Fitting an antibody to the deaminase domain of RibD

A surface rich in lysine, arginine and glutamate poses an awkward chemical problem: its charged groups are well solvated, and a binder must compensate for the water it displaces. The site considered here, on the CMP/dCMP-type deaminase domain of the riboflavin biosynthesis protein RibD from Aquifex aeolicus, mixed such residues with a few nonpolar ones across helices and adjoining loops. All structures and binding effects below were predicted by a model, and experiments might show otherwise.

Target sequence: EIDKNYMKLALSLAKKRKGYTHPNPTVGAVVVKEGKIVGLGYHEKAGKPHAEVMALGQAGEKAKGATLYVTLEPCTHFGRTPPCTDAIIRSGIKRVVVATLDPNPLMSGKGVEKLRNAGIEVD

Starting antibody Fv: VH: QVQLVQSGAEVKKPGASVKVSCKAFGYTSNNYLIHWVRQAPGQGLEWVGWINFKNGNARYAQKFQGRVTMTRDTSISTAYMELSRLRSDDTAVYYCARQEILETASYLDYWGQGTMVTVSS VL: DIQMTQSPSSVSASVGDRVTIACQASQSIDDDLNWYQQRPGKAPQLLIYKASNLESGVPSRFSGSGSGTDFTLTINSLQPEDFATYYCQQYRNGILTFGGGTKLEIK

Backbone model:
Amino acid sequence: EIDKNYMKLALSLAKKRKGYTHPNPTVGAVVVKEGKIVGLGYHEKAGKPHAEVMALGQAGEKAKGATLYVTLEPCTHFGRTPPCTDAIIRSGIKRVVVATLDPNPLMSGKGVEKLRNAGIEVD
Amino acid sequence: QVQLVQSGAEVKKPGASVKVSCKAFGYTSNNYLIHWVRQAPGQGLEWVGWINFKNGNARYAQKFQGRVTMTRDTSISTAYMELSRLRSDDTAVYYCARQEILETASYLDYWGQGTMVTVSS
Amino acid sequence: DIQMTQSPSSVSASVGDRVTIACQASQSIDDDLNWYQQRPGKAPQLLIYKASNLESGVPSRFSGSGSGTDFTLTINSLQPEDFATYYCQQYRNGILTFGGGTKLEIK
Repeated sequence: EIDKNYMKLALSLAKKRKGYTHPNPTVGAVVVKEGKIVGLGYHEKAGKPHAEVMALGQAGEKAKGATLYVTLEPCTHFGRTPPCTDAIIRSGIKRVVVATLDPNPLMSGKGVEKLRNAGIEVD
Repeated sequence: QVQLVQSGAEVKKPGASVKVSCKAFGYTSNNYLIHWVRQAPGQGLEWVGWINFKNGNARYAQKFQGRVTMTRDTSISTAYMELSRLRSDDTAVYYCARQEILETASYLDYWGQGTMVTVSS
Repeated sequence: DIQMTQSPSSVSASVGDRVTIACQASQSIDDDLNWYQQRPGKAPQLLIYKASNLESGVPSRFSGSGSGTDFTLTINSLQPEDFATYYCQQYRNGILTFGGGTKLEIK
């Protein structure tokens, strides 16, 4: 129930800001600790931090022991930026709530598996 | 360079609890799990559970659910395993072992020396 | 939970022999299988990870193979220091299990 409210916020962040020079964000992220929002993020454009990284950066040390809500399964692929799963692991997040698995069949479920094996609860 | 040092041997009566410690040296990151693995005399290795040293989450083998609690204190780099309502068949050497969690591999690369726990009346 | 079955439970062999130890998973674990060596009175030590990769410092007479459900550890040209018990191990979805162990005795 509480998860639905925070996920709705993450989804609204994903849809934020039509009309800018970059595509609308397709991923939103919210970090919550002890019932308080401590980080918000959205994917702004290629080459910029992913929504998860933006939210974790805003949360800072408050990410430790927090819950991360994200609209899309965190990436495990190393590209121009480090994998989002590594950032989540380093931050001390205890729980991740994911709305949608990665639609790429080669990647689907791999982010969830990586996080669970690293000792993070994933719903 | 990484070293896990465990607390000393314990002798307990049935129904008591035991708390074993595992102190990590030589590793500055908290990005690891500490697993606990026990071995009864003459028997094989049995997984008890793990604690995530970074976030404090724990997972326990089904056999131990409800009797074991794992905790850690990041300020002194120490993990703990407490087993309650001890029985004679809990007599074993209890090992702690480390798994790095930024790697894709799922192996235990460093092991403590073991702590003998003896449960007898 | 994924069960790991090792065979044989024990084996006696002479120095110089080739020894093969088997490990079977109850369902596919791809190549996510590790092997440990435990000498008497000592903690286990990682020997092979991801089915076939030798840990640093492990002699080349050790090798691992397999994927899916069936895995083997092979020791070519057995040495006296190889007297130990060997365990396979898997870890998926936060649950770790060991095989029952194989005790290797040198004649």

Heavy and light chain residues carry the prefixes H: and L:, while target residues have none. Numbering is sequential along each chain. Each variant was compared with the best design so far, called the parent.

In the starting design, H:N52, H:N55 and H:N57 of CDR-H2 hydrogen-bonded to the target backbone across I93, K94, A118 and G119, while H:W50 lay against G119. In CDR-H3, H:I101 touched I89 and A118, and H:L102 touched I89 and R90. CDR-L3 surrounded N117 with hydrogen bonds and formed a salt bridge from L:R92 to E113.

The first variant, H:N57→R/H:A105→T, was predicted to be harmful. H:N57 had hydrogen-bonded to the backbone of K94 and G119, whereas arginine merely rested against K94 and E121. Position H:105 made no lasting contact either way, so the lost bonds were a plausible but unproven cause.

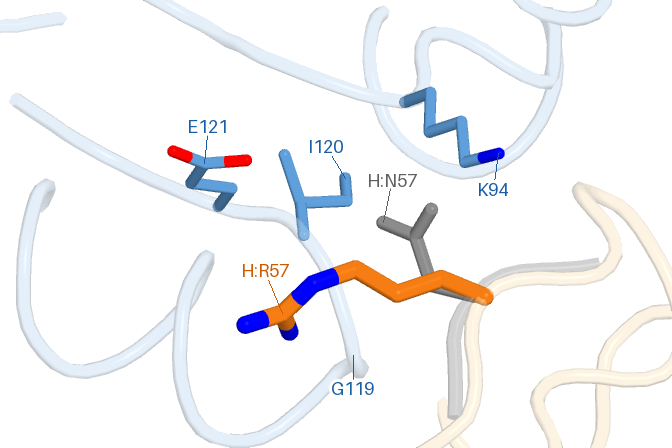
H:N57→R beside K94, G119 and E121, with the old side chain gray, the new one orange and target residues blue. Throughout, dashed lines are the polar contacts of just the one model drawn; the text goes by what most predictions agree on, which may be fewer bonds.

H:N57→Y/L:N93→Q was expected to reduce affinity sharply. It replaced both the asparagine that bonded to the K94 and G119 backbone and a CDR-L3 residue whose own backbone bonded to N117. The complex could not be modelled reliably, leaving the responsibility unassigned.

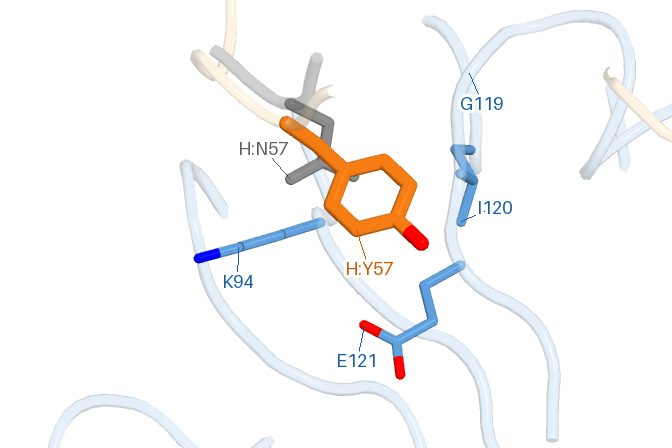
H:N57→Y with target residues K94, G119, I120 and E121.

For H:N31→F/H:W50→L, the prediction was a loss of affinity. In CDR-H1, phenylalanine lay against R90, which asparagine had only grazed, but leucine at H:50 lost contact with G119. The bonds from H:K54 to R90 and from H:N55 to G119 also disappeared. Glycine leaves the backbone exposed, and a broad indole ring probably covered it better than leucine could.

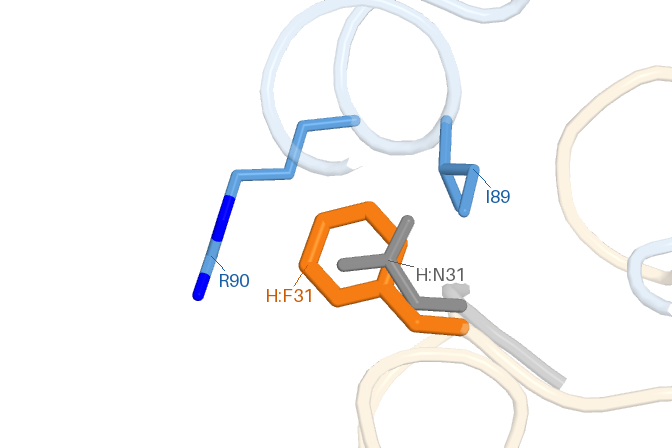
H:N31→F near target residues I89 and R90.

H:W50→T/H:I101→V was predicted to be very harmful. Both side chains became smaller, one over G119 and the other against I89 and A118. A loss of packing was plausible, but no dependable structure emerged to confirm it.

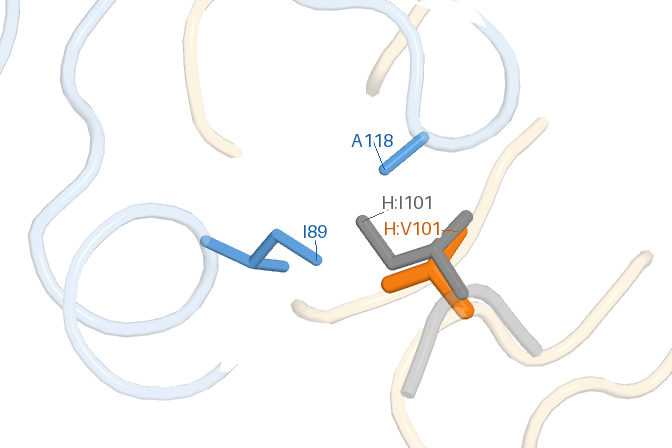
H:I101→V with target residues I89 and A118.

The pair H:W50→H/H:N57→H was expected to reduce affinity. The smaller ring at H:50 scarcely reached G119, while histidine at H:57 contacted K94, G119, I120 and E121 without asparagine's hydrogen bonds. Every replacement of the tryptophan had accompanied a decline, suggesting that its size mattered, although it was never changed alone.

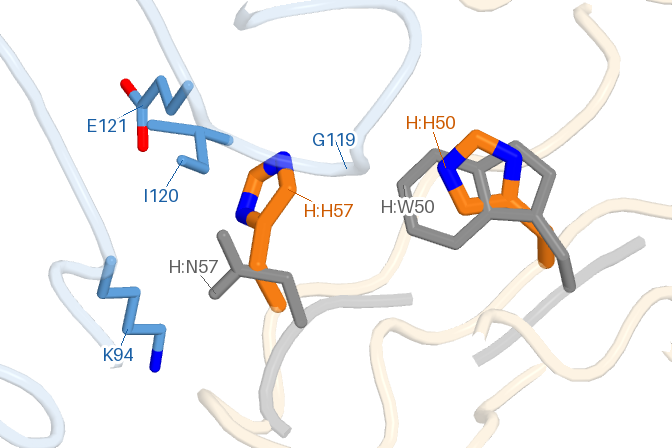
H:W50→H/H:N57→H beside target residues K94, G119, I120 and E121.

H:N30→L/H:I101→P was predicted to be harmless but brought no gain, so the parent stayed. Proline preserved isoleucine's contacts with I89 and A118, and the new CDR-H1 leucine only brushed K64. The patch apparently accepted more than one compact nonpolar shape.

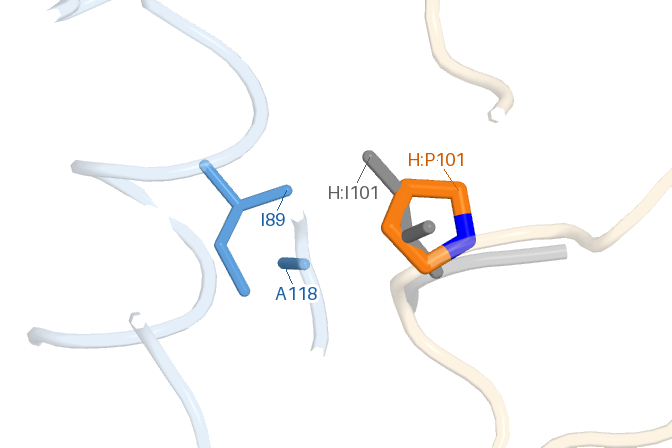
H:I101→P with target residues I89 and A118.

H:N31→L/H:S106→N was expected to enhance affinity and became the parent. Leucine settled against R90, where asparagine had made only glancing contact, and H:N106 in CDR-H3 reached N117, which serine had not. L:N93 also gained contact with R116. Arginine has a hydrocarbon stem beneath its charged tip, which may explain why leucine suited it, though either mutation could have contributed.

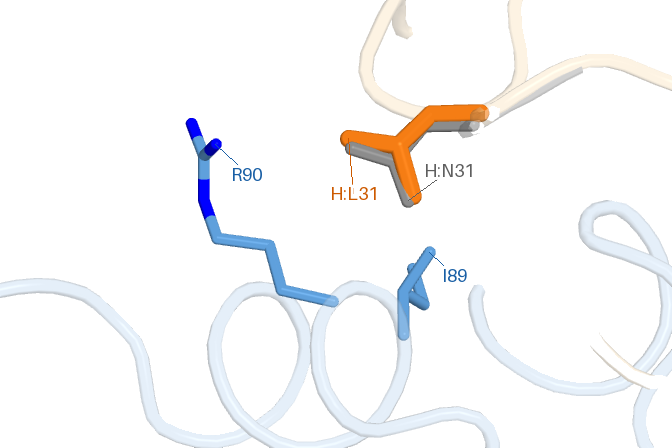
H:N31→L near target residues I89 and R90.

H:I101→V/H:E103→L/L:E55→Q was predicted to be slightly helpful and was carried forward. Valine still covered I89 and A118, casting further suspicion on the tryptophan loss in H:W50→T/H:I101→V. Glutamate at H:103 had hardly met K114, whereas leucine bonded to it through its backbone, perhaps reflecting a small loop adjustment. H:L33 gained contact with A118, and L:55 stayed outside the interface.

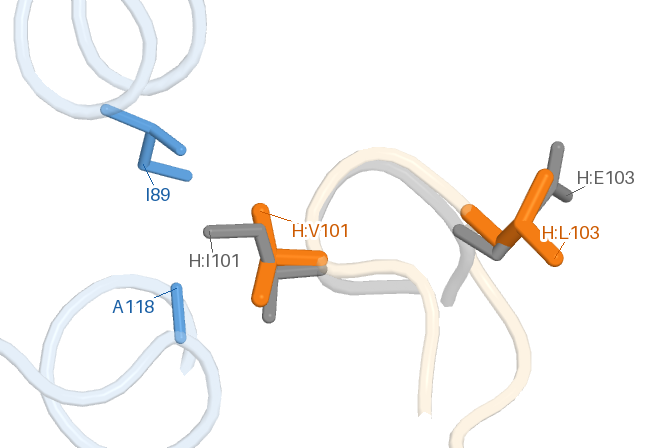
H:I101→V/H:E103→L with target residues I89 and A118.

Predicted affinity was essentially unchanged by H:N57→Y/H:Q99→L/H:T104→E, which was not kept. Tyrosine exchanged asparagine's hydrogen bonds for contact along K94, G119, I120 and E121, while H:N52 gained a bond to the G119 backbone. CDR-H3 lost its bonds from H:99 to N117 and from H:103 to K114, and H:E104 made no steady contact. The gains may have offset the losses, and tyrosine at H:57 was evidently tolerable in this setting.

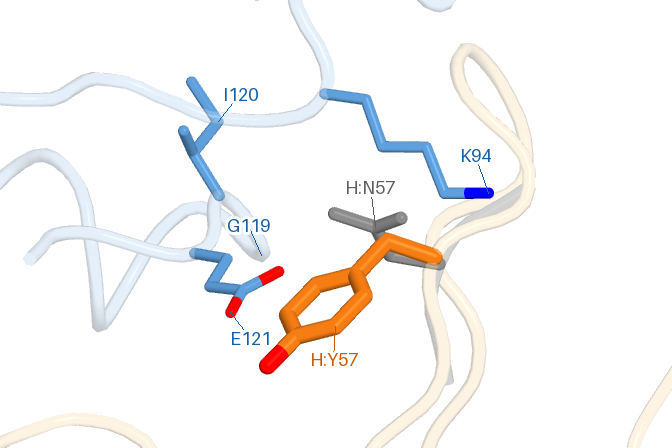
H:N57→Y beside target residues K94, G119, I120 and E121.

H:K54→N/L:N53→T was predicted to be harmless, without displacing the parent. Lysine had rested on G92, whereas asparagine hydrogen-bonded to K64 and the I89 backbone. Position L:53 stayed clear of the target, and the bond from H:L103 to K114 was lost. New hydrogen bonds need not yield a net gain, since they often replace bonds to water.

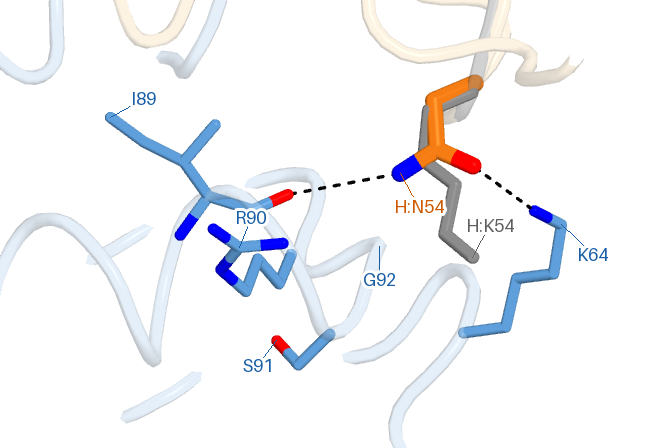
H:K54→N among target residues K64, I89, R90 and G92.

With H:K54→L/H:T104→E/H:N106→S, affinity was expected to hold steady, and the parent was retained. Leucine took over lysine's contact with G92, while H:104 and H:106 only skimmed K114 and N117, respectively, before and after. Restoring serine at no apparent cost hinted that H:N106 contributed little here.

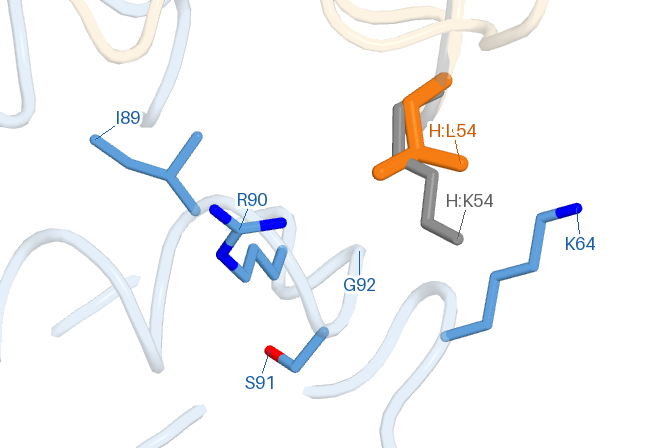
H:K54→L among target residues K64, R90 and G92.

H:Q99→L/L:L96→S was expected to enhance affinity slightly and became the parent. Leucine at H:99 gave up glutamine's hydrogen bond to the N117 backbone, and neither residue at L:96 in CDR-L3 made lasting contact with the target. The contacts did not explain the improvement.

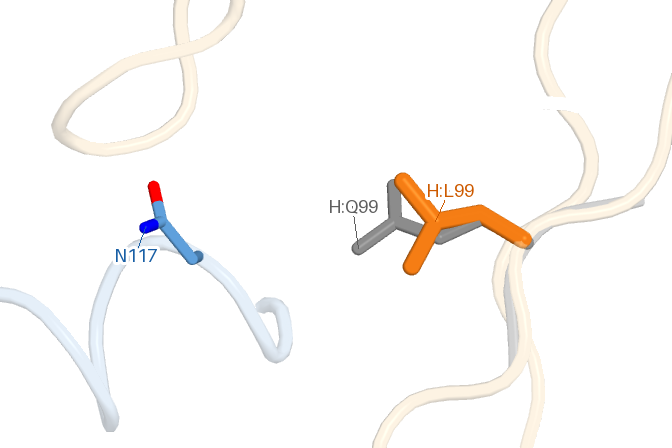
H:Q99→L with target residue N117.

On this parent, H:K54→L/H:T104→E was predicted to be harmless but no better, and was set aside. Leucine again lay on G92, H:104 remained off the target, and H:L31 gained contact with I89. A positive charge at H:54 appeared dispensable.

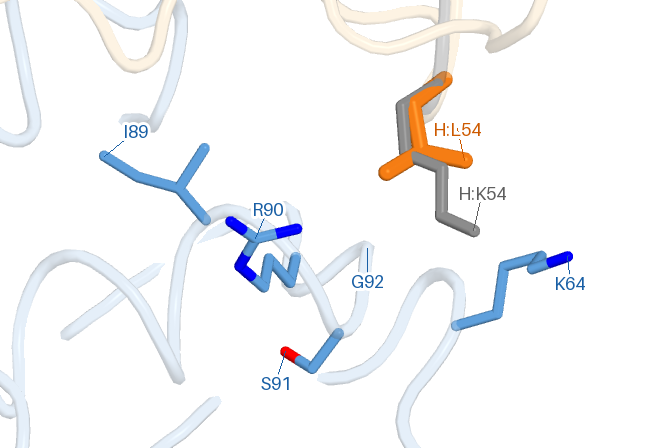
H:K54→L near target residues K64, I89 and G92.

The light chain variant L:Y91→S/L:N93→Q was predicted to be severely harmful. Tyrosine had pressed against N117 and bonded to its backbone, but serine scarcely reached it. Although glutamine added hydrogen bonds to E113 and R116, the salt bridge from L:R92 to E113 disappeared. Losing the tyrosine was an attractive explanation, yet L:N93→Q had also featured in an earlier large decline and could not be cleared.

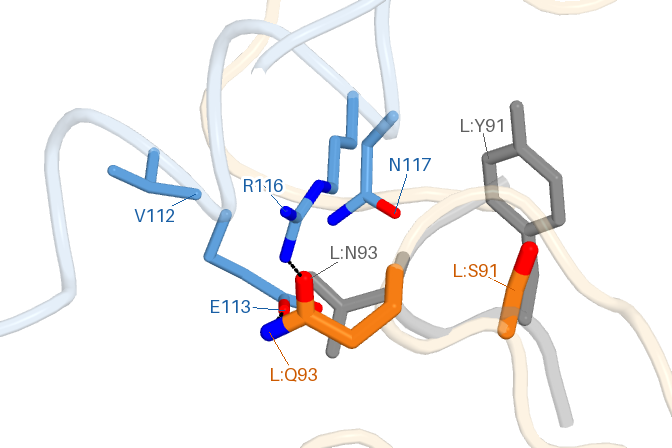
L:Y91→S/L:N93→Q beside target residues E113, R116 and N117.

A large reduction in affinity was expected from H:L33→H/H:N55→Q/H:L103→D. These mutations put a polar ring where leucine had touched A118, lengthened the amide that bonded to the I93 and G119 backbone, and added a charge where CDR-H3 met K114. Any of these might have disturbed the fit, but the modelled complex was too uncertain to distinguish them.

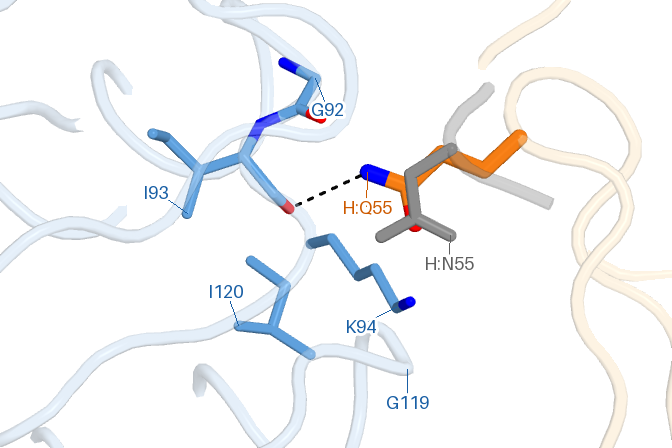
H:N55→Q with target residues G92, I93, K94 and G119.

H:G56→D/L:Y91→T/L:G94→L was predicted to be strongly harmful and gave no trustworthy binding geometry. In the parent, L:Y91 and the backbone of L:G94 had both bonded to N117, while H:G56 had no steady target contact. Besides removing the aromatic ring, the mutations may have strained turns that relied on glycine's flexibility.

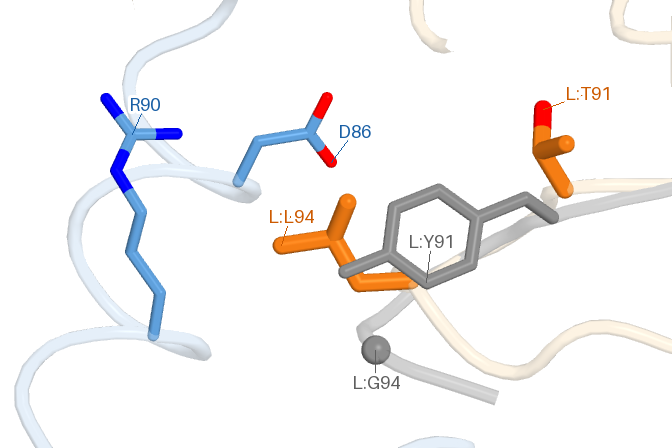
L:Y91→T/L:G94→L with target residues D86 and R90, the parent superimposed on the variant's pose.

H:K54→N/H:T104→E left predicted affinity about level and was not adopted. Asparagine traded contact with G92 for a bond to the I89 backbone. Glutamate only grazed K114 and formed no salt bridge, a reminder that neighboring opposite charges do not necessarily pair.

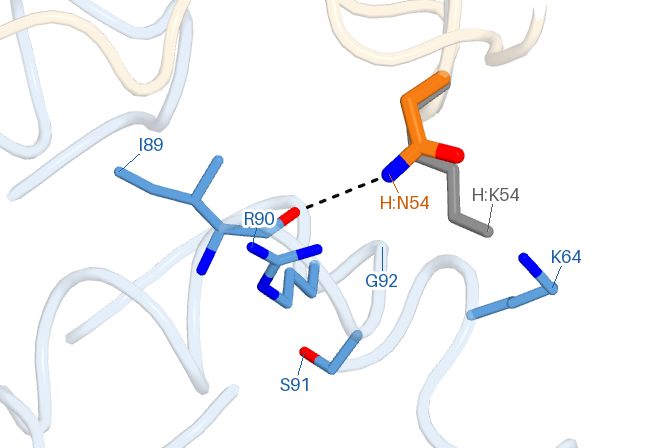
H:K54→N near target residues K64, I89 and G92.

H:L31→S/H:N106→S was expected to reduce affinity. Serine at H:31 lost leucine's contact with R90, and the salt bridge from L:R92 to E113 also vanished, while H:106 remained at the fringe of N117. Because H:N106→S had been tolerated in another combination, losing the leucine was the likelier cause.

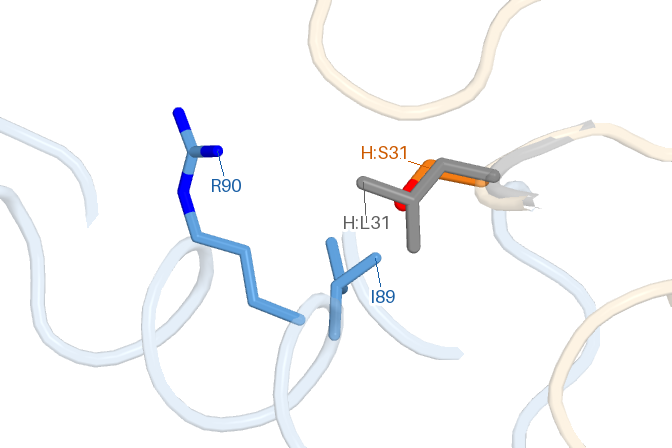
H:L31→S near target residues I89 and R90.

The best design overall therefore combined H:N31→L/H:S106→N, H:I101→V/H:E103→L/L:E55→Q and H:Q99→L/L:L96→S. Together these mutations were expected to enhance affinity greatly over the start, and the interface was modelled with confidence.

Final antibody Fv: VH: QVQLVQSGAEVKKPGASVKVSCKAFGYTSNLYLIHWVRQAPGQGLEWVGWINFKNGNARYAQKFQGRVTMTRDTSISTAYMELSRLRSDDTAVYYCARLEVLLTANYLDYWGQGTMVTVSS VL: DIQMTQSPSSVSASVGDRVTIACQASQSIDDDLNWYQQRPGKAPQLLIYKASNLQSGVPSRFSGSGSGTDFTLTINSLQPEDFATYYCQQYRNGISTFGGGTKLEIK

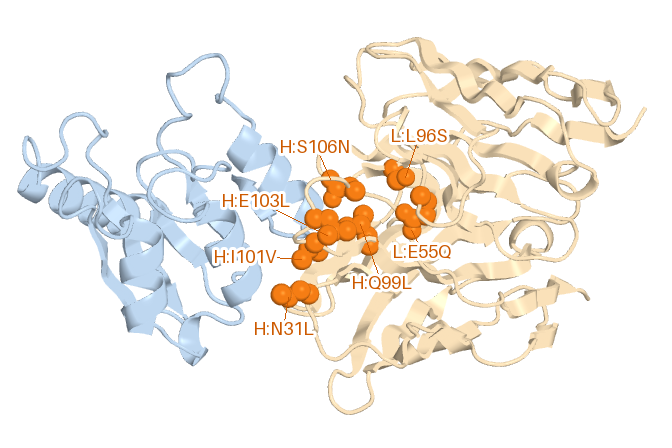
The whole final complex, with the target pale blue, the binder pale orange and side chains that differ from the start as orange spheres.

The predictions favored a binder that met this charged site largely through nonpolar packing and hydrogen bonds involving backbone. The preferred packing came from leucine at H:31 against R90, tryptophan at H:50 over G119, and a compact nonpolar residue at H:101 against I89 and A118, supported by H:L33 and H:L102. Short asparagine amides at H:52, H:55 and H:57 matched the exposed target backbone, although tyrosine was tolerated at H:57 in one combination. Around N117, the favored arrangement kept the aromatic L:Y91 and the backbone bonds of L:N93 and L:G94, with L:R92 paired to E113.

Positions H:54 and H:104 accepted changes in chemistry without predicted benefit. With the caution that mutations were always tested in groups, the predictions argued against shrinking H:W50 or L:Y91, placing a small polar residue at H:31, lengthening H:N55 or L:N93, and replacing the loop glycines H:G56 and L:G94.